# An antibody Fv against a Fusibacter DUF1667 protein

An arginine set in a loop, with glutamates nearby, marked the site addressed on the DUF1667 domain-containing protein from Fusibacter. Arginine offers a partner several things to recognize: a positive charge, hydrogen-bond donors and a flat face to lean against. All structures and binding outcomes described here were computed from modelled interfaces, and none was measured.

Target sequence: MNDSNVKELVCNLCPVHCNMSIEYSKWGEQIKNVYGSRCSRGYEYIKNYKFDQQCMLPTSVRLRGFRVERLPVNSDAPLPKTIVSDAMNVIKTLEIELPVKSGEIIVENILNTGVNIVATKSMF

Starting antibody Fv: VH: EVQLVQSGAEVKKPGESLRISCKGSGYTFTSYAISWVRQMPGKGLEWMGRIRPRSSDTNYSPSFQGHVTLSADKSISTAYLQWSSLKASDTAIYYCARPSRYSRDSIGSWGQGTLVTVSS VL: DIQMTQSPSSLSASVGDRVTITCRASQSDSWSLNWYQQKPGKAPKLLIYAATTRASGVPSRFSGRLSGTDFTLTISSLQPEDFATYYCQQGSSSLWTFGQGTKVEIK

In silico complex, binder last:
């Protein structure tokens, strides 16, 4: 299930005040879909609206005792895009011993964001 | 429960040899490097080096290169720190240490320490 | 190799005080930076790893921050059990180094 990148916004360009749902890409950098807009101006309103840019962080962690094989991980909520480079620097320091279960927290509260980095696959 | 259990205190004279041990339990011993850390009386922590038991690969701090030898016997989950000729300046507490589960470059588990006293 | 310059070497504080300890790394290209707490007669205990991440079971009053080459530990409200010696450590190369330590004493 991959539904965490939807935001809601009311368009203020005309008296209709459309309630819109905006689906962003996984990293929050691109608008994938806009729902509830009654005219093309709703889309332009969203493009010019300044949200806190956020994205999920799918990546991998080194496995202890393996030269090549890695553990797939992701954030459990979107992270601000401005900290992704720092988050990757944290993840690069990590090395995990098997076994690992899907959903296991690998980094708790990364960069004090309240967001965790979790395993997305069980490996034994 | 992860445990690193070190051998007991030693009293030695300069010039004598010594090997102290660190037995790991509660985890897969060959999955983690073992570091050794010196703490001289009233002083801070000094990283001496590490060994990877699976491969016997070692890394030594320049300050300890040639002064000590690190080894491991993976069949009994034990790492060793060894001197061929002790000096009075080797008087210190020596800890073995293992990385945390989370990071290869941090220390998550420590042995209880082995006091080595070298005096004439 | 990377040198760690830790300051101050000691400080006196009261329960409830905010305490900040700083390490400076000679290079700023790695986040393999850690903090340890050591009480007399005991082995050290990991507090912070990867510059900012609290180890499991470490109270939220402890926080780590990295800004350039400045690596800081903050205790937001000092508790009686926090009087100890604190060490930073870098692990970003094949050679690890500790700072010289900061003794936190009761005022």
């Amino acid at each position: 299930m991959n539904d965490s990148n939807v935001k809601e916004l009311v368009c203020n360009l005309c008296p209709v005040h459309c309630n819109m749902s905006i689906e962003y890409s996984k990293w929050g950098e691109q608008i994938k879909n806009v729902y509830g807009s009654r005219c093309s101006r709703g889309y332009e309103y969203i493009k010019n609206y300044k949200f806190d840019q956020q994205c999920m962080l799918p990546t991998s962690v080194r496995l202890r005792g393996f030269r090549v094989e890695r553990l797939p991980v992701n954030s459990d909520a979107p992270l601000p895009k401005t900290i992704v480079s720092d988050a990757m620097n944290v993840i690069k320091t990590l090395e995990i011993e098997l076994p690992v279960k899907s959903g296991e927290i690998i980094v708790e509260n990364i960069l004090n964001t309240g967001v965790n980095i979790v395993a997305t696959k069980s490996m034994f | 429960e992860v445990q690193l259990v070190q051998s007991g205190a030693e009293v030695k004279k300069p010039g004598e040899s010594l090997r102290i041990s660190c037995k790991g339990s509660g985890y897969t011993f060959t999955s983690y490097a073992i570091s050794w850390v010196r703490q001289m009386p009233g002083k801070g922590l000094e990283w001496m080096g590490r060994i990877r038991p699976r491969s016997s690969d070692t890394n030594y701090s320049p300050s300890f290169q040639g002064h000590v030898t690190l080894s491991a016997d993976k069949s009994i989950s034990t790492a060793y720190l060894q001197w061929s000729s002790l000096k009075a300046s080797d008087t210190a507490i020596y800890y073995c240490a293992r990385p945390s589960r989370y990071s290869r470059d941090s220390i998550g588990s420590w042995g209880q320490g082995t006091l080595v006293t070298v005096s004439s | 190799d990377i040198q760690m310059t830790q300051s101050p070497s000691s400080l006196s504080a009261s329960v409830g005080d905010r305490v900040t300890i700083t390490c400076r790394a000679s290079q700023s290209d790695s986040w393999s930076l850690n903090w340890y707490q050591q009480k007399p007669g005991k082995a050290p205990k990991l507090l912070i790893y990867a510059a900012t991440t609290r180890a499991s079971g470490v109270p939220s009053r402890f926080s780590g921050r990295l800004s350039g080459t400045d690596f800081t530990l903050t205790i937001s409200s000092l508790q009686p059990e926090d009087f100890a010696t604190y060490y930073c450590q870098q692990g970003s190369s094949s050679l690890w180094t500790f700072g010289q330590g900061t003794k936190v004493e009761i005022k």

Binder residues carry H: or L: for the heavy or light chain, and target residues have no prefix. Numbering is sequential along each chain.

At the start, CDR-H1 lay against R64 and E97, while CDR-H3 hydrogen-bonded to R64 and the main chain of E95, E97 and P99. The light chain covered D86, N89, V90 and L111.

## Round 1: L:S32->D

Next to the starting design, the L:S32->D variant was predicted to bind far worse. The CDR-L1 serine had only grazed T93, yet with aspartate the Fv could not be placed reliably. A charge may have been hard to accommodate so near the target surface.

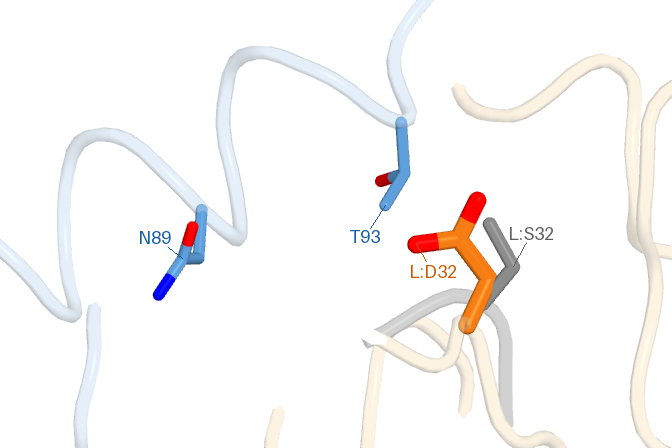
L:S32->D laid onto the earlier pose near N89 and T93, with the old side chain gray, the new one orange and target residues blue. These views use one predicted model apiece and draw its polar contacts as dashes; the description keeps to bonds found in a majority of the models.

## Round 2: H:S100->L and H:Y102->L

Assessed for target binding, the variant with H:S100->L and H:Y102->L was predicted to hold less strongly than the running best. Both CDR-H3 leucines preserved the main-chain hydrogen bonds, to R64 and E95 respectively. H:L102 also met I96 and the H:R101 backbone bonded to R64, while L:A50 left V90. These contacts did not readily explain the decline.

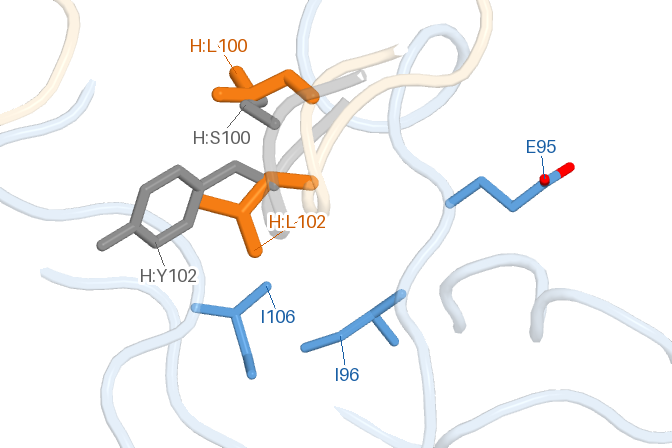
H:Y102->L and H:S100->L, with E95, I96 and I106.

## Round 3: H:D105->H and L:T53->K

With H:D105->H and L:T53->K engineered in, the Fv was expected to be a far looser partner. H:D105 in CDR-H3 had made no lasting contact, and L:T53 in CDR-L2 had only brushed V90, V107 and E108. No dependable pose emerged, and neither replacement could be singled out.

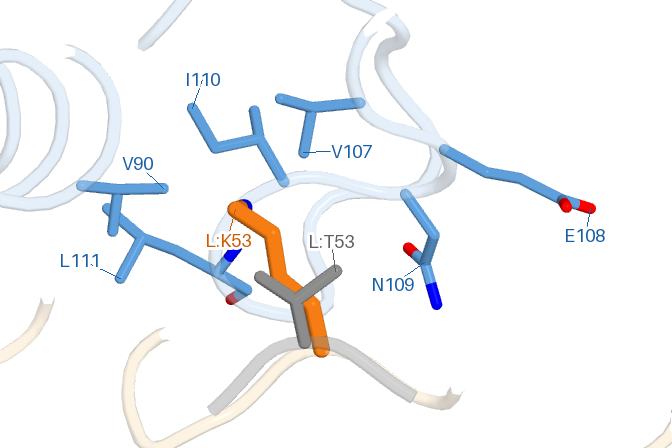
L:T53->K laid onto the earlier pose, near V90, V107, E108 and L111.

## Round 4: H:Y102->I and H:S103->R

Predicted affinity following H:Y102->I and H:S103->R turned out far lower. The tyrosine had paired backbones with E95, and the serine had lightly touched R64 and T93 through E95. The variant's placement was uncertain; a β-branched residue or a bulky cation near R64 might have disturbed CDR-H3.

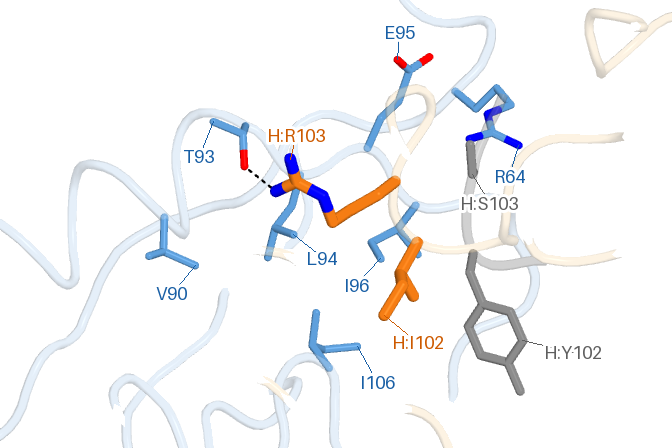
H:Y102->I and H:S103->R, with R64, T93, E95 and I96.

## Round 5: H:R101->S

According to the model, H:R101->S likely diminished binding greatly. This CDR-H3 arginine had formed a salt bridge with E104 and hydrogen bonds to the backbone of E97 and P99. Serine lacked both the reach and the charge, which probably explained why no convincing pose remained.

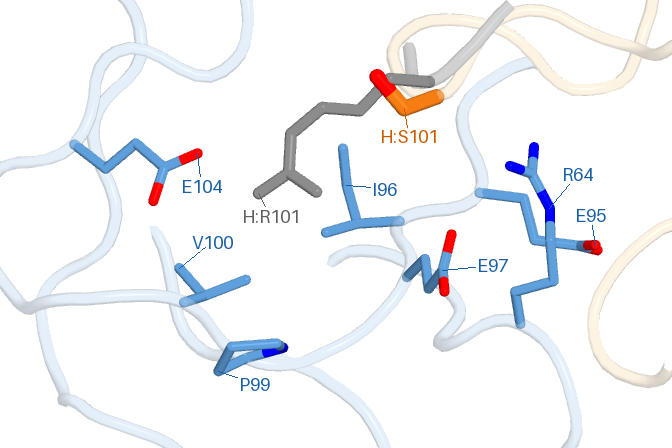
H:R101->S laid onto the earlier pose, near E97, P99 and E104.

## Round 6: H:S100->G and L:W31->Y

Next to the running best, the variant with H:S100->G and L:W31->Y was predicted to bind better, and both replacements were carried forward. In CDR-L1, tyrosine retained the tryptophan's packing against D86, N89 and V90, gave up L111 and added a hydrogen bond to D86, a natural partner for its hydroxyl.

Glycine kept the backbone bond to R64. Nearby, H:Y102 settled against I96 and I106 and bonded to E104, although L:A50 lost V90. Either a more pliable CDR-H3 or the new light-chain bond could have helped.

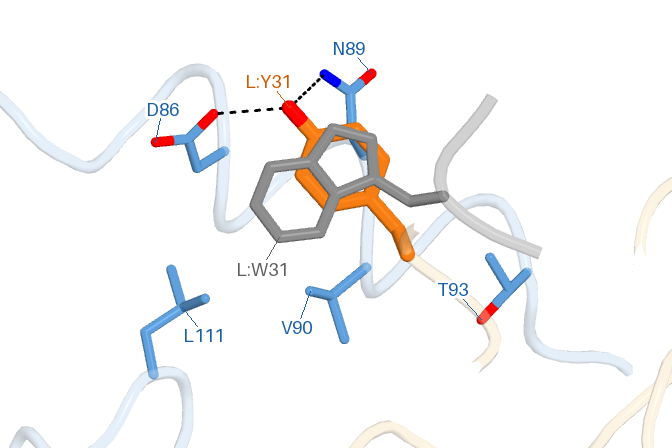
L:W31->Y, with D86, N89, V90 and L111.

## Round 7: H:R98->T and H:R104->N

In the computed assessment, the variant with H:R98->T and H:R104->N bound far less strongly than the running best. In CDR-H3, H:R98 had formed a salt bridge with E97, and H:R104 had bonded to the backbone of K92 and T93. No reliable pose was found, suggesting that the losses outweighed any relief of repulsion between H:R104 and R62.

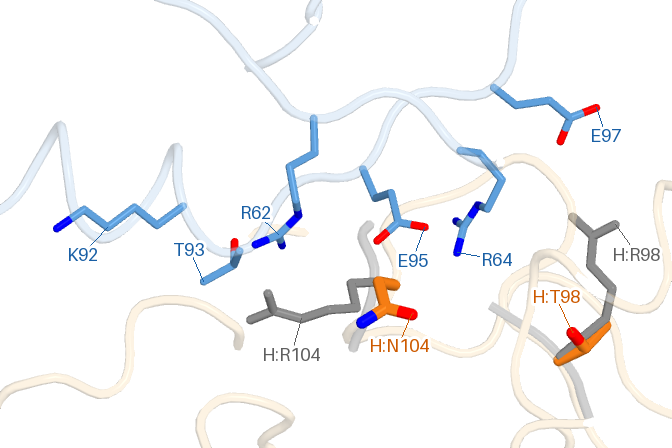
H:R104->N and H:R98->T laid onto the earlier pose, near R62, K92, T93 and E97.

## Round 8: H:Y32->H

Engineering in H:Y32->H made the Fv a tighter predicted partner, and this became the running best. The smaller CDR-H1 ring still rested against R64 and E97, but its hydrogen bond went to R64 instead of E97. Neutral histidine can accept such a bond from arginine.

H:P99 and the H:S103 backbone also engaged R64. This closer enclosure apparently outweighed the approach of the like-charged H:R98 and the loss of the bond from H:R104 to K92.

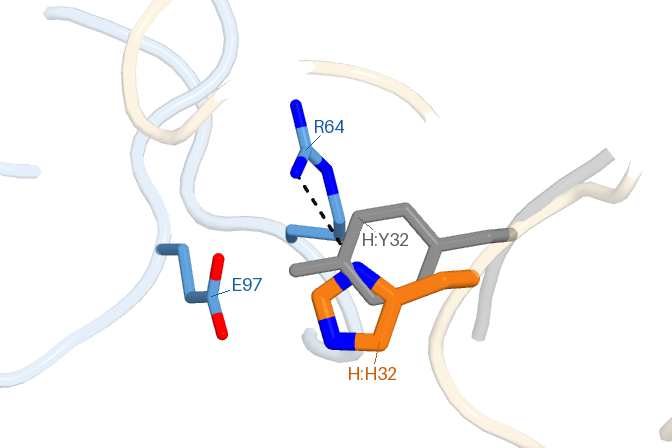
H:Y32->H, with R64 and E97.

## Round 9: L:T53->S

Computed affinity following L:T53->S turned out higher, and the serine was kept. Like the threonine before it, it lay against V107 and E108 and hydrogen-bonded to the E108 backbone. The unchanged contacts left the benefit of removing a methyl group unexplained.

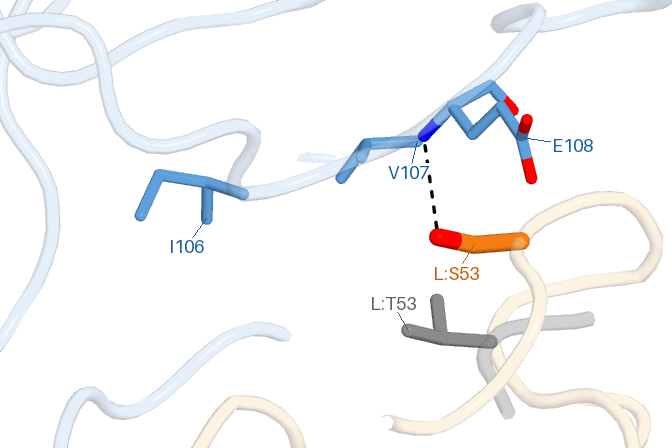
L:T53->S, with I106, V107 and E108.

## Round 10: H:S103->Y

The model indicated that H:S103->Y likely diminished binding. The ring gained packing against T93 and L94, but this position's backbone bond to R64 disappeared, as did the contact of L:S32 with T93. The added bulk seemed to displace more useful interactions than it supplied.

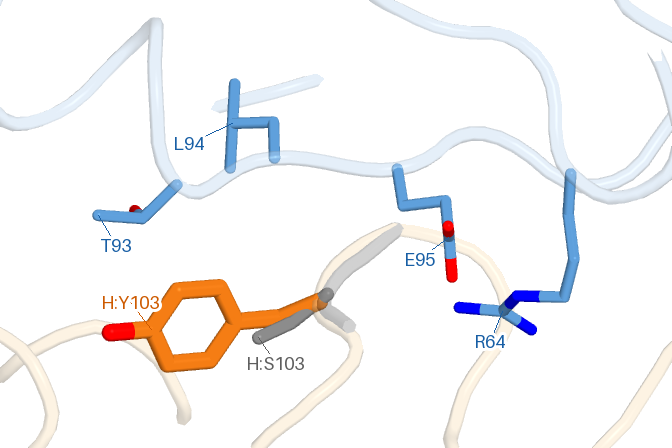
H:S103->Y, with R64, T93, L94 and E95.

## Round 11: H:R104->W and L:Y31->H

The variant with H:R104->W and L:Y31->H was predicted to bind about as well as the running best, and was not adopted. Tryptophan removed the like charge beside R62, kept the T93 and E95 contacts, and added packing on T93 and a bond to the K92 backbone. Histidine held on to D86 but exchanged N89 and V90 for L111. The replacements may each have been neutral, or may have cancelled out.

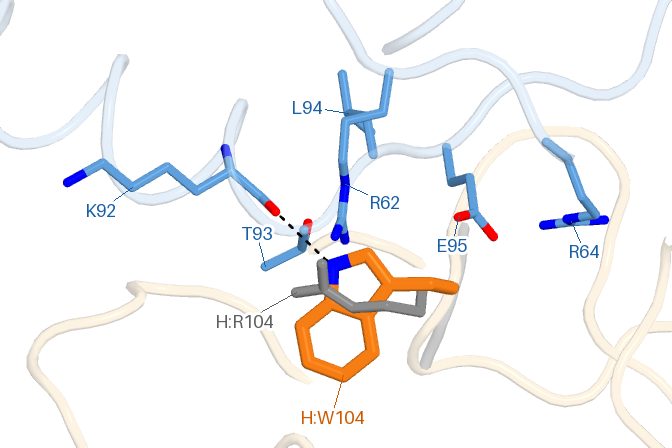
H:R104->W, with R62, K92, T93 and E95.

## Round 12: H:P99->G

When binding was assessed for H:P99->G, it was predicted to be weaker than for the running best. The CDR-H3 proline had rested against R64, which glycine scarcely reached, and H:S103 lost its bond to that arginine too. H:R104 gained a salt bridge with E95, and L:T52 moved from E108 and N109 to L111. These changes apparently could not offset the looser hold on R64.

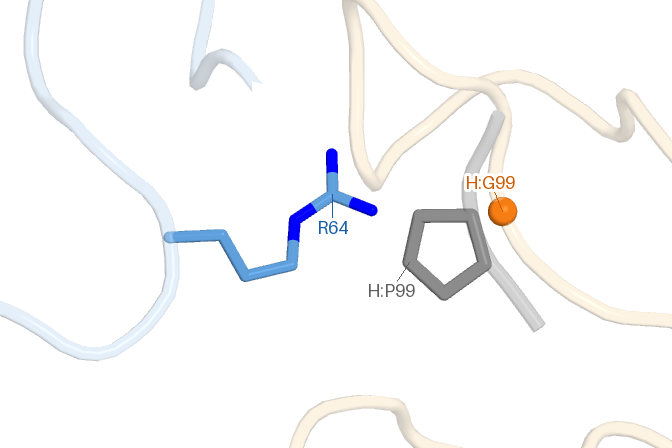
H:P99->G, with R64.

## Round 13: H:R101->K

With H:R101->K built in, the target was expected to find the Fv an essentially unchanged partner, and arginine stayed. Lysine preserved the E104 salt bridge, the bond to P99 and the backbone pairing with E97, while packing took the place of the side-chain bond to E97. A long, positive side chain appeared to suffice.

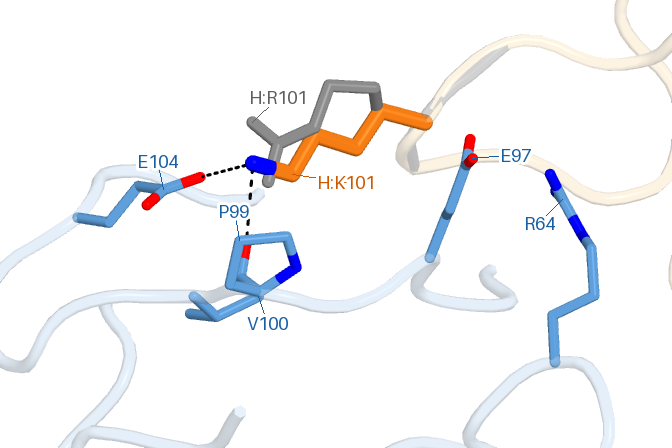
H:R101->K, with E97, P99 and E104.

## Round 14: H:R101->H

Modelled affinity following H:R101->H came out lower. Histidine still paired backbones with E97 and lay against it, but lost the links to P99 and E104. Since histidine is shorter and mostly uncharged, this agreed with the serine and lysine results in pointing to reach and charge.

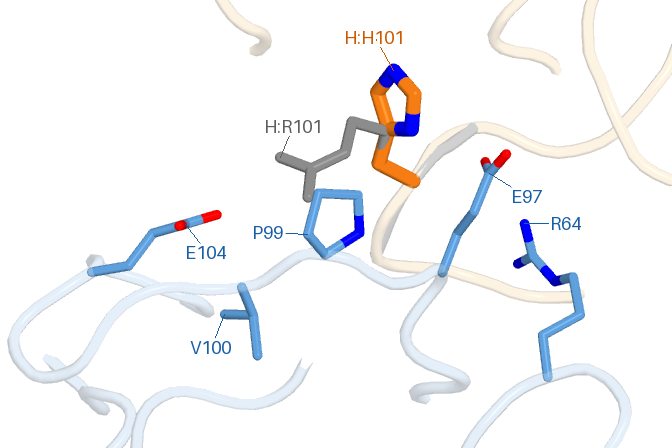
H:R101->H, with E97, P99 and E104.

## Round 15: H:R104->K

By the model's account, H:R104->K likely had little effect on binding, and it was not retained. Lysine remained against E95 and close to the like-charged R62, but lacked the backbone pairing with T93. That bond therefore seemed dispensable.

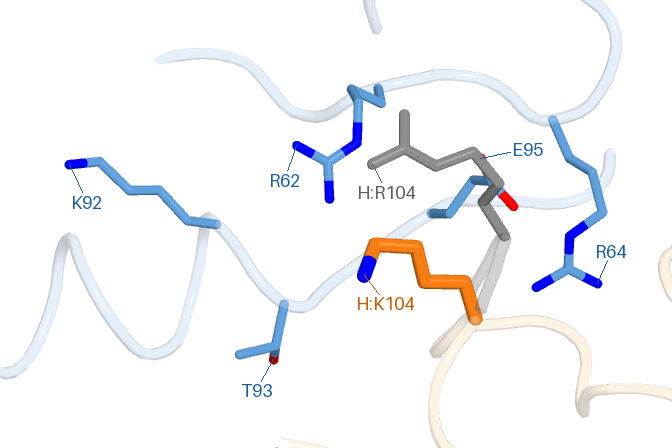
H:R104->K, with R62, T93 and E95.

## Round 16: H:G100->D

Next to the running best, the H:G100->D variant was predicted to bind far worse. Although opposite in charge to R64, aspartate made no persistent target contact and forfeited the backbone bond that serine, leucine and glycine had all made. The pose shifted, parting L:S32 from T93 and L:T52 from E108 and N109. A carboxylate may have been unwelcome in a loop running beside E95 and E97.

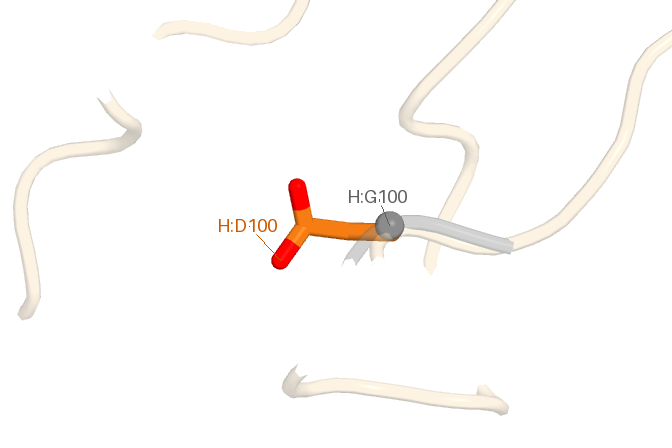
H:G100->D, with the old binder laid onto the new pose and no target residue drawn.

## Round 17: H:R101->Y and H:R104->Y

Assessed against the running best, the variant with H:R101->Y and H:R104->Y was predicted to bind far less strongly. The arginines had engaged T93, E95, E97, P99 and E104, whereas the tyrosines gave no trustworthy pose. Earlier rounds made the lost charge at H:101 the likelier cause, though this pair did not isolate it.

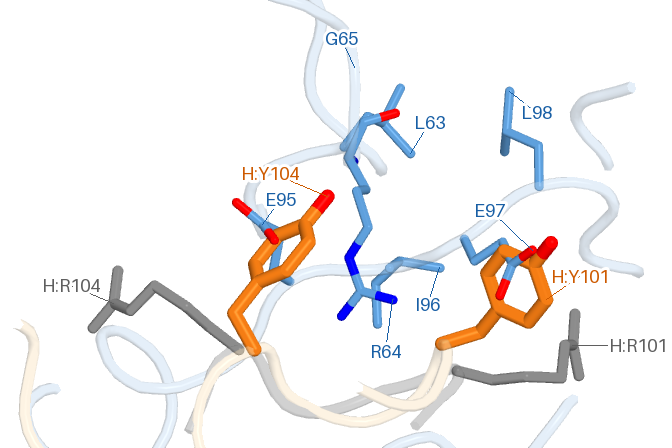
H:R101->Y and H:R104->Y laid onto the earlier pose, near R64, E95 and E97.

## What the target favored

The best design came from round 9 and carried H:Y32->H, H:S100->G, L:W31->Y and L:T53->S. It was predicted to bind far better than the start, through a confidently modelled interface.

Final design: VH: EVQLVQSGAEVKKPGESLRISCKGSGYTFTSHAISWVRQMPGKGLEWMGRIRPRSSDTNYSPSFQGHVTLSADKSISTAYLQWSSLKASDTAIYYCARPGRYSRDSIGSWGQGTLVTVSS VL: DIQMTQSPSSLSASVGDRVTITCRASQSDSYSLNWYQQKPGKAPKLLIYAATSRASGVPSRFSGRLSGTDFTLTISSLQPEDFATYYCQQGSSSLWTFGQGTKVEIK

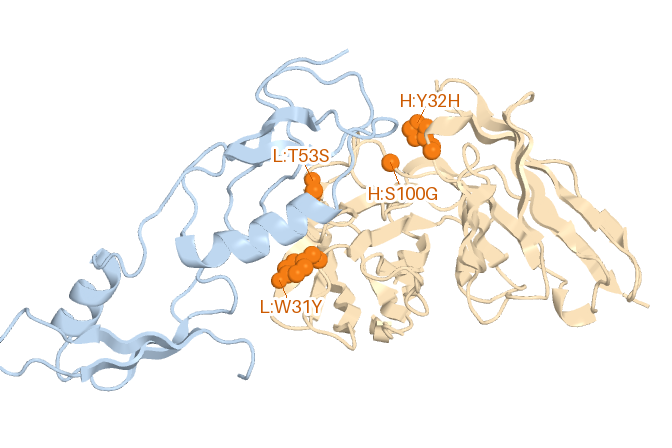
The final complex, with the target pale blue, the binder pale orange and side chains that differ from the start as orange spheres.

The predictions favored enclosing R64 with histidine at H:32, proline at H:99 and the backbones of small residues at H:100 and H:103. They also favored a long cation at H:101, either arginine or lysine, reaching P99 and E104. H:R98 paired with E97 and H:Y102 covered I96 and I106, although neither was tested alone. H:104 was more permissive, accepting lysine and, in one combination, tryptophan.

On the light chain, the preferred design placed a hydrogen-bonding ring at L:31 against D86, and serines at L:32 and L:53 beside T93 and E108. The predictions argued against aspartate at L:32 or H:100, a bulky residue at H:103, glycine at H:99 and any loss of positive charge at H:101.